The surface our binder covers is a stretch of helices on a four helix bundle protein from the Patescibacteria group, possibly one domain of a larger chain. It offers a mixture of charged side chains, small polar ones and exposed hydrophobic ones.

Here is the target: MAESYKNLKIWNDSINLTVDIYSLTKKFPKDEIFGTVSQLRRAVVSISSNIAEGSSRPSKKDYTRFIDISIGSLHEVENLLEITYKLEYISKNDYVKLMGDIQKLGVSIGGFRKYLMKP

And here is the starting design, a three-helix minibinder of 77 residues: MTVGEKQLAQSLARMAEDPSPSSRAMVRGMIAFTRYEIAEAREYLETEPDASEAKRARARRFIAEKERAIREYEALL

Folding the sequences together gives this model.
Amino acid sequence: MAESYKNLKIWNDSINLTVDIYSLTKKFPKDEIFGTVSQLRRAVVSISSNIAEGSSRPSKKDYTRFIDISIGSLHEVENLLEITYKLEYISKNDYVKLMGDIQKLGVSIGGFRKYLMKP
Amino acid sequence: MTVGEKQLAQSLARMAEDPSPSSRAMVRGMIAFTRYEIAEAREYLETEPDASEAKRARARRFIAEKERAIREYEALL
């Protein structure tokens, strides 16, 4: 019953991004467990969690508020990837791929938000 | 508080205004995730005996902060 969000492309793409971030952060220095690893993993999980939570809400206006949280979380993932790339924790190839995935996801979430806000 | 923690707090505040069974499941998931983070940080303290005192202090502060977060999440249930 609460699984309708699993048909959404934005939710599925956010789950794929989450899997990729978990794999990526396993390569980080051990002391980053309480630093950038924790920050990245919480931010990326928040994207899909808020898409799912919003889908249980009775109105599109309320759903949109959760989508806005997802957008903010996506921006945090982008910022942390920039930081960790400059710290040399991730390869250029991984950085370019993930930033592309983030950009595509951002466009998709924005389109979904616009749909929810239609009068 | 990290940006990720701020985003989470905003989501929790919205859920507290209009709680649902899915909201409680999300809170329980956040508790489980936070316990996993604590376990990893405690393992770091056990398995990195040569880590600097600054890194050890940061790990201990992280654990204390996460233990406080769990108490806040539990209050929402």

All the structures and binding effects we will see come from computation, and none from experiment. Each candidate carries one or two replacements in the binder and is compared with the reference, the best design so far.

Once Ser20 to Glu and Glu40 to Met are made, the binder is predicted to grip the target more loosely than the starting design does. Ser20, in a loop, only grazes the target's Glu53, Ser56 and Arg57, while Glu40, in helix 2, rests on its Ile33. The candidate has no reliable placement on the target, so we cannot see what either new side chain does.

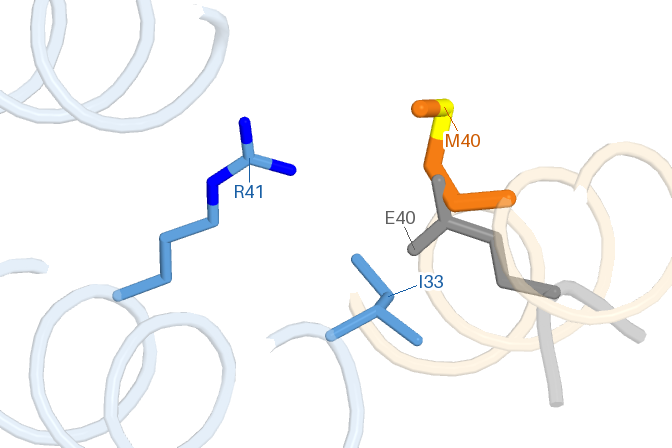
Glu40 to Met near the target's Ile33 and Arg41, with the old side chain gray, the new one orange and target residues blue. Here and below, any dashes link polar atoms that lie close in one sampled model; a bond that most other predictions lack is treated as absent in the text.

Taken as a pair, Tyr36 to Phe and Lys66 to Val appear to disfavor binding in the model. Tyr36, in helix 2, just brushes the target's Arg41, and Lys66, in helix 3, sits near the like charge of its Arg42. Removing that charge sounds helpful, but this candidate also lacks a dependable pose, and the cause stays open.

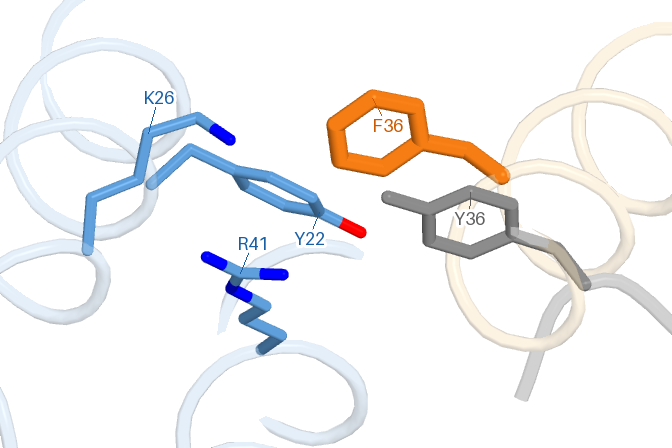
Tyr36 to Phe, with the target's Tyr22, Lys26 and Arg41.

Swap in Phe33 to Tyr and Tyr73 to Phe, and we end up with a weaker predicted binder. Phe33, in helix 2, lies against the target's Arg41 and Arg42, and Tyr73, in helix 3, hardly reaches Arg42. One ring gains a hydroxyl and the other loses one, but the resulting complex is too uncertain to tell us which matters.

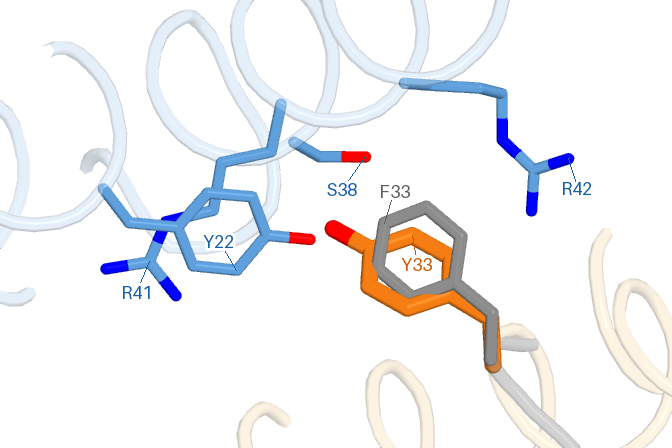
Phe33 to Tyr, with the target's Tyr22, Ser38, Arg41 and Arg42.

Gln7 to Ser with Lys55 to Tyr probably leaves the binder holding on less tightly, by the prediction. Gln7, in helix 1, lies over the target's Gly72, and Lys55, in helix 3, forms a salt bridge with its Asp31. Serine has less reach and tyrosine has no positive charge, so either could cost something, though no trustworthy pose emerges to check.

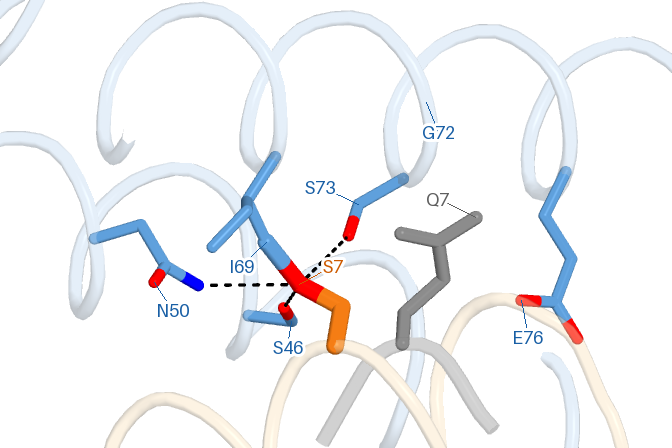
Gln7 to Ser, with target residues including Ile69, Gly72 and Glu76.

Once Ser22 to Pro and Arg58 to Asn are made, the expected grip is looser. Ser22, in helix 2, hydrogen bonds to the target's Glu53 and Ser56, which proline's side chain cannot do. Arg58, in helix 3, covers the target's Phe34, and asparagine is much shorter. With the placement again uncertain, these are only plausible costs, and the starting design remains the reference.

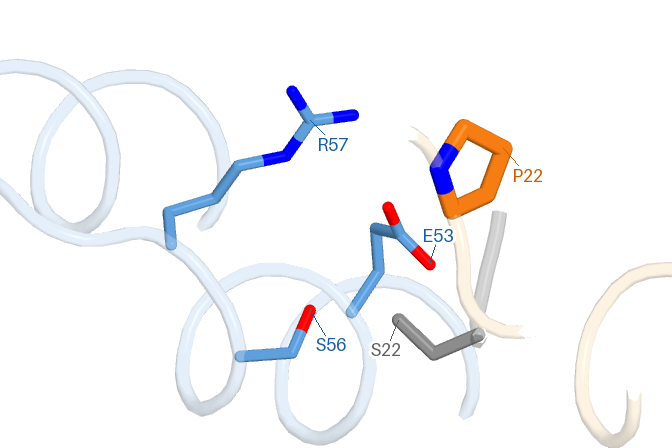
Ser22 to Pro, with the target's Glu53, Ser56 and Arg57.

Taken on its own, Thr34 to Asn appears to favor binding strongly in the model. Both side chains hydrogen bond from helix 2 to the target's Arg42, so the visible difference lies elsewhere, in helix 1. The binder's Val3 leaves the target's Glu76 for Gln39, Arg42 and Ala43, while Gly4 and Ser11 lose hydrogen bonds to the target's Glu76 and Asn50. Perhaps the amide meets Arg42 in a geometry that lets helix 1 settle differently. This candidate becomes the reference.

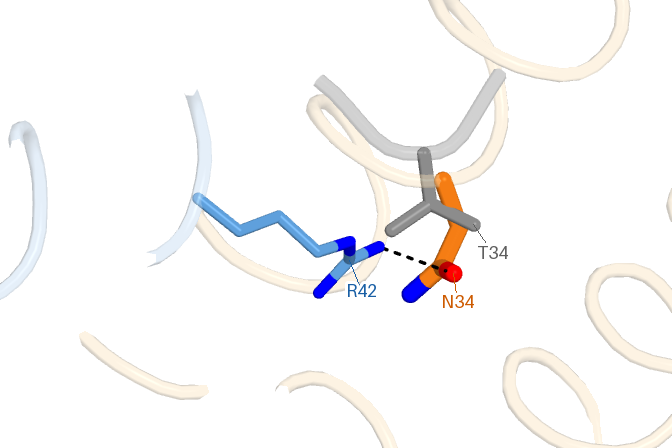
Thr34 to Asn, with the target's Arg42.

Swap in Ser23 to Asn, and the binder ends up much weaker in the prediction. Ser23, in helix 2, hydrogen bonds to the target's Arg57, whereas asparagine only skims Arg57 and Glu53. Farther along that helix, Met26 and Phe33 lose their packing on the target's Ser49 and Val45. The larger side chain may fit poorly enough to disturb the helix's seating.

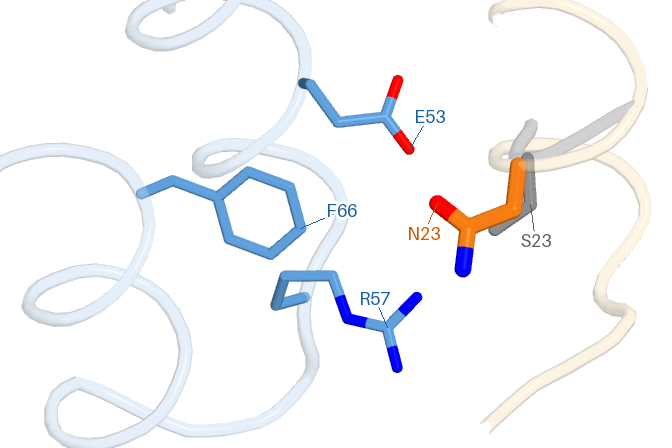
Ser23 to Asn, with the target's Glu53, Arg57 and Phe66.

Val3 to Phe with Tyr36 to Leu probably loosens the modelled binding. Val3 nestles against the target's Gln39, Arg42 and Ala43, and its backbone hydrogen bonds to Gln39. Phenylalanine reaches out to Ser46, Ser73 and Glu76 but gives up Gln39, while Leu36 loses tyrosine's faint touch on Arg41. The ring may be too bulky here, although the leucine could share the blame.

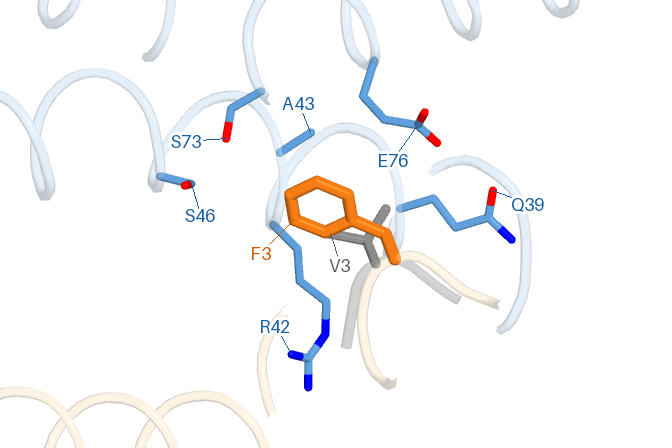
Val3 to Phe, with target residues including Gln39, Arg42, Ala43 and Glu76.

Once Phe62 to Tyr and Lys66 to Ser are made, the binder is expected to grip far more loosely than the reference. Phe62, in helix 3, sits on the target's Phe34 and Ser38, one turn from where Lys66 faces Arg42. The pair adds a hydroxyl to a packing ring and shortens its neighbor, but with no credible pose we cannot separate the effects.

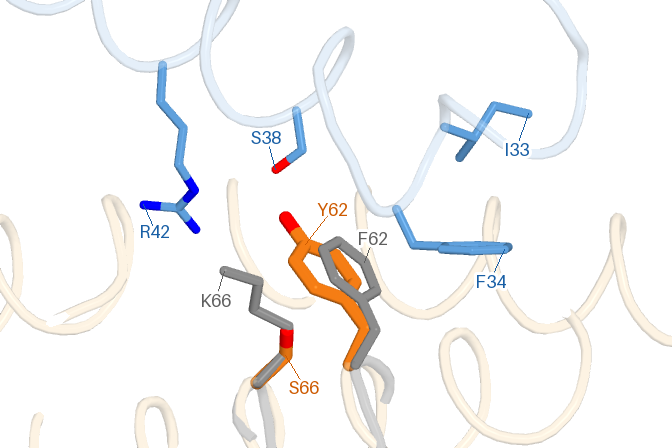
Phe62 to Tyr and Lys66 to Ser, laid onto the earlier design's pose, with the target's Ile33, Phe34, Ser38 and Arg42.

Taken together, Glu40 to Leu and Lys66 to Gln appear to favor binding in the model. In the reference, Glu40 has a salt bridge with the target's Arg41; leucine trades it for hydrophobic packing on Ile33. Glutamine turns a like-charge encounter with Arg42 into a hydrogen bond, something valine cannot offer and serine may be too short for. The binder's Val3 also regains the target's Glu76, while its Glu37 loses packing on Arg42. Either replacement could drive the gain, and both go into the new reference.

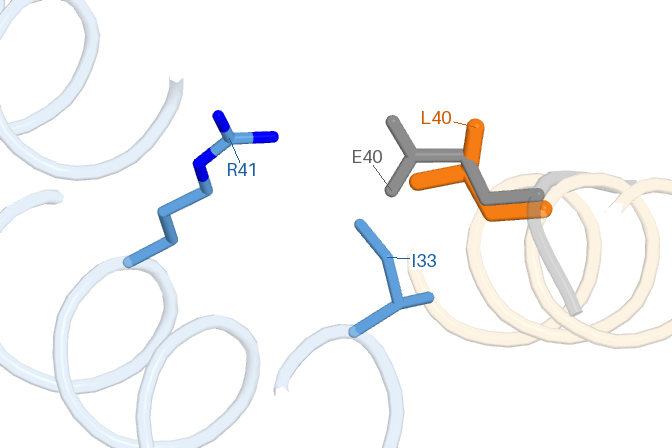
Glu40 to Leu, with the target's Ile33 and Arg41.

Swap in Leu12 to Lys and Phe33 to Trp, and we have a stronger predicted binder. Position 12, in helix 1, makes no lasting contact either way. At position 33, the broader ring keeps the target's Arg42 and exchanges Arg41 for Val45, a natural hydrophobic partner. The binder's Gln7 now packs on Arg42, Arg58 takes over the salt bridge to Asp31 from Lys55, and Ser22 loses its hydrogen bond to Glu53. Tryptophan is the likelier contributor, but the two arrive together, and we carry both forward.

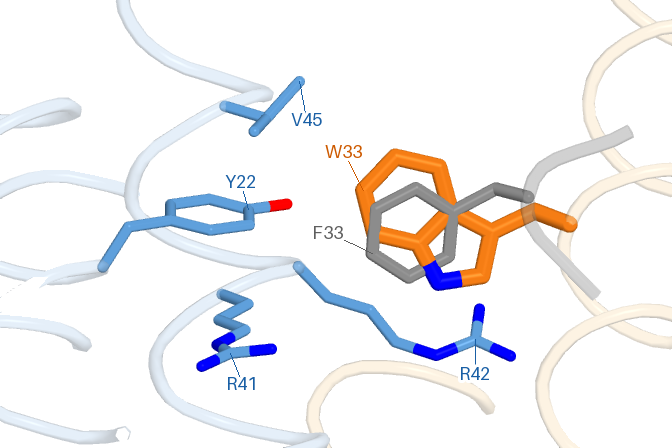
Phe33 to Trp, with the target's Tyr22, Arg41, Arg42 and Val45.

Glu17 to Ala with Phe62 to Tyr probably leaves the binder less tightly bound, according to the model. Alanine loses a glancing contact between helix 1 and the target's Arg65. Tyrosine stays on the target's Phe34 and hydrogen bonds to Ser38 instead of packing on it, while the binder's Val3 loses its backbone bond to Gln39. A new hydrogen bond, then, need not bring a net gain, perhaps because a hydroxyl must shed water to make it.

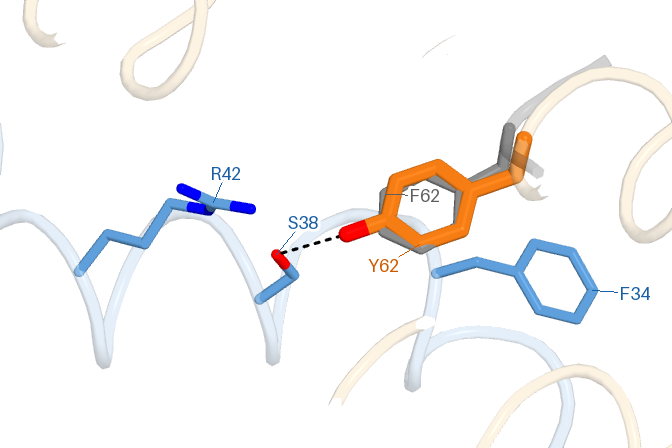
Phe62 to Tyr, with the target's Phe34, Ser38 and Arg42.

Once Glu17 to Asp is made, the binder is predicted to grip about as tightly as the reference, which we keep. The shorter acid loses the marginal touch on the target's Arg65, so that contact seems to be worth little. This points suspicion at Tyr62 in the previous candidate, without proving the case.

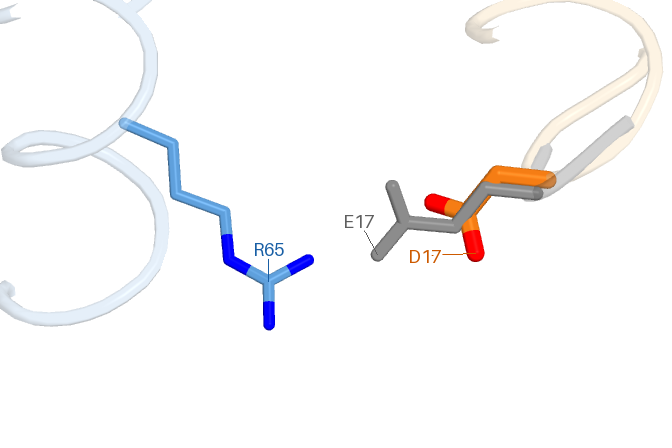
Glu17 to Asp, with the target's Arg65.

Taken together, Glu17 to Tyr and Tyr44 to Phe appear binding-neutral in the model. Tyr17 now lies against the target's Arg65, and Phe44, in helix 2, covers the same Lys30, Asp31 and Phe34 as the tyrosine did. Unless two effects cancel, position 17 is tolerant and position 44 can do without its hydroxyl. The reference stands.

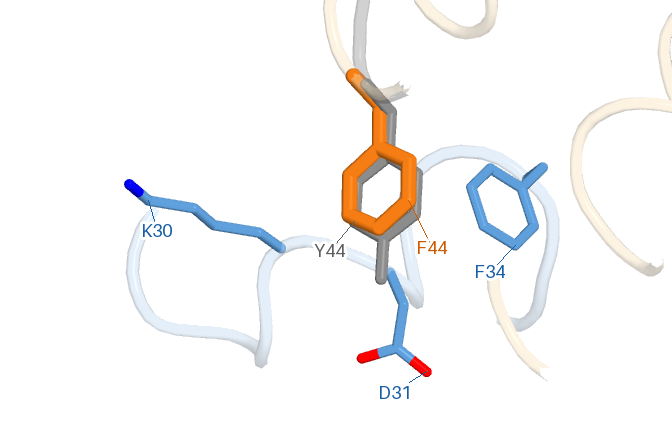
Tyr44 to Phe, with the target's Lys30, Asp31 and Phe34.

Swap in Arg58 to Trp, and the binder ends up weaker by prediction. Arginine both covers the target's Phe34 and pairs with its Asp31. Tryptophan spreads over Asp31, Phe34 and Gly35 but carries no charge, and although the binder's Lys55 resumes its salt bridge to Asp31, that does not make up the loss. This spot seems to prefer a long side chain with a positive tip.

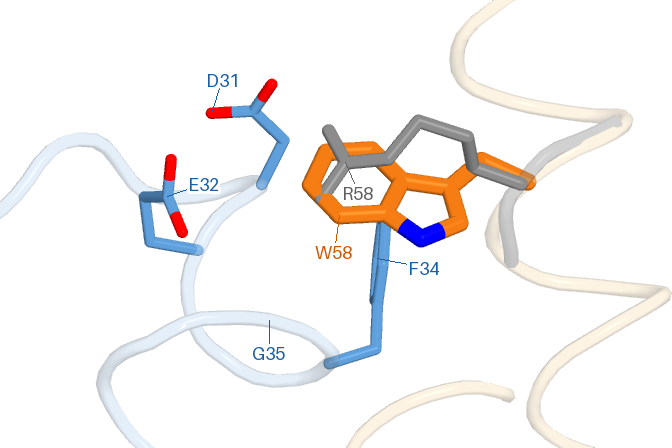
Arg58 to Trp, with the target's Asp31, Glu32, Phe34 and Gly35.

Gly4 to His with Gln7 to Asn probably reduces the computed affinity. Histidine reaches from helix 1 to pack on and hydrogen bond with the target's Ser38 and Arg42, where glycine scarcely touches Arg42. But Gln7 packs on that arginine and bonds to both its backbone and its side chain, and the shorter asparagine hardly reaches it. The binder's Val3 and Gln66 also lose hydrogen bonds, to Gln39 and Arg42. The new contacts seem to come at the expense of a better network.

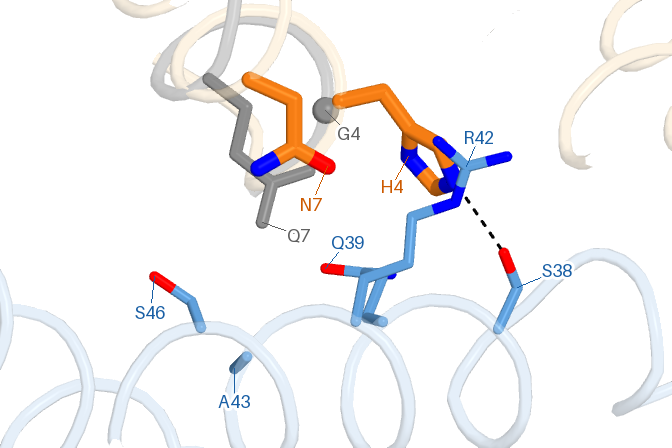
Gly4 to His and Gln7 to Asn, with the target's Ser38, Gln39, Arg42, Ala43 and Ser46.

Once Gly4 to Asp and Trp33 to Phe are made, the expected grip is looser than the reference's. Aspartate lies against the target's Arg42 without forming a salt bridge. Phenylalanine goes back from the target's Val45 to Arg41, and the binder's Gln7 stops packing on Arg42, though its Ser22 recovers the bond to Glu53. Either replacement could be responsible.

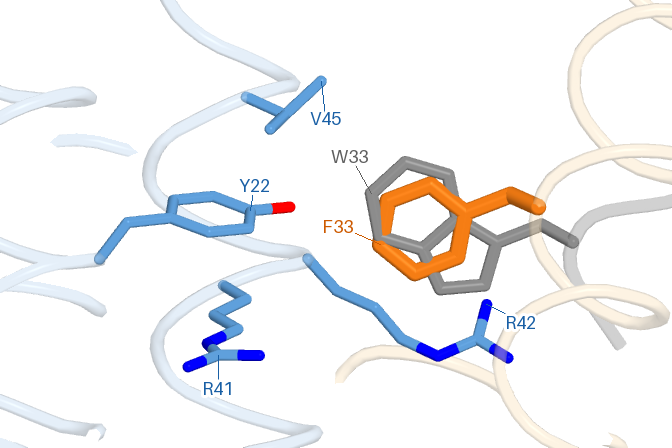
Trp33 to Phe, with the target's Tyr22, Arg41, Arg42 and Val45.

Taken as a pair, Thr2 to Ser and Trp33 to Phe appear to disfavor binding in the model. Serine drops a faint contact between the binder's opening loop and the target's Gln39, and Val3 loses its backbone bond there. Phenylalanine again gives up Val45, with the same changes at the binder's Gln7 and Ser22. Seeing this with two different partners supports tryptophan, though neither candidate isolates it.

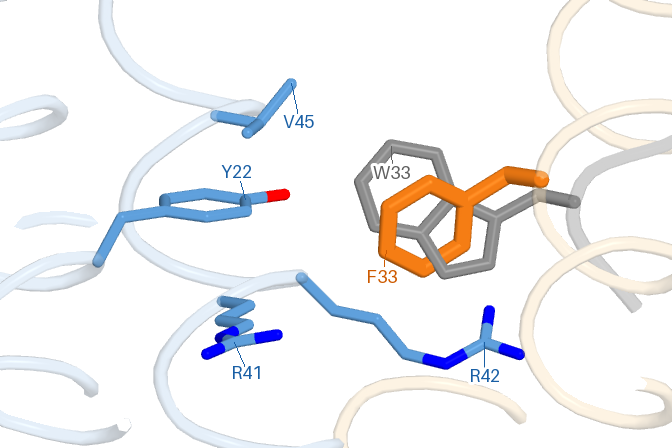
Trp33 to Phe beside the target's Arg42 and Val45, with Tyr22 and Arg41 also drawn.

Swap in Val3 to Asp, and we get a far weaker predicted binder. Valine fits among the target's Gln39, Arg42, Ala43 and Glu76. Aspartate keeps only its packing on Arg42, loses the backbone bond to Gln39 and brings a negative charge close to Glu76. The binder's Arg14 also comes off the target's Phe66, while Lys55 regains its salt bridge to Asp31. Repulsion and lost hydrophobic packing together are the likely explanation.

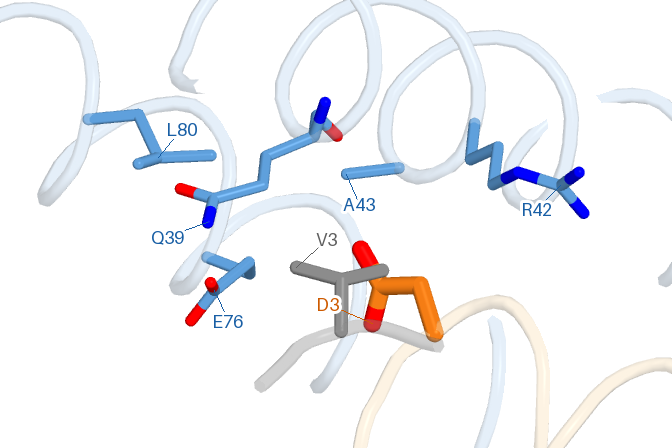
Val3 to Asp, with the target's Gln39, Arg42, Ala43, Glu76 and Leu80.

The best design overall therefore carries Leu12 to Lys, Phe33 to Trp, Thr34 to Asn, Glu40 to Leu and Lys66 to Gln. It is predicted to bind far better than the start, with a confidently modelled interface.

Here is its sequence: MTVGEKQLAQSKARMAEDPSPSSRAMVRGMIAWNRYEIALAREYLETEPDASEAKRARARRFIAEQERAIREYEALL

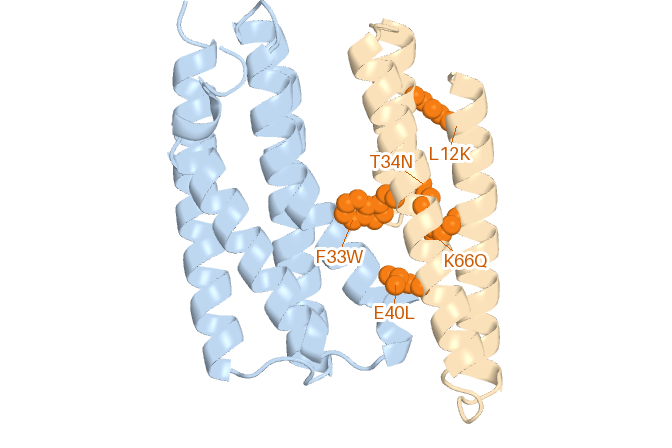
The whole final complex, with the target pale blue, the binder pale orange and the side chains that differ from the start as orange spheres.

So what does this target want? The predictions favor surrounding its Arg42 with neutral amides at binder positions 7, 34 and 66, an acid at 37 and a broad ring at 33 that also reaches Val45. Of these, only Asn34 shows its benefit in isolation. They favor a compact hydrophobic residue at position 3 and a small hydrogen-bonding one at 23. Around the target's Ile33 and Phe34, the favored design places leucine at 40, aromatic rings at 44 and 62, and an arginine at 58 that also pairs with Asp31. Salt bridges from the binder's Lys6, Arg14, Asp18 and Glu48 to the target's Glu76, Glu53, Arg57 and Lys30 complete the interface, though none is tested directly, and position 17 seems to leave room for choice.

The predictions argue against an acid at position 3, asparagine at 23 and tryptophan at 58. Less firmly, since the evidence comes from pairs, they discourage a bulky ring at 3, anything larger than glycine at 4, a shorter side chain at 7 and a hydroxyl on the ring at 62. On this surface, they favor contacts that fit together over new ones that displace their neighbors.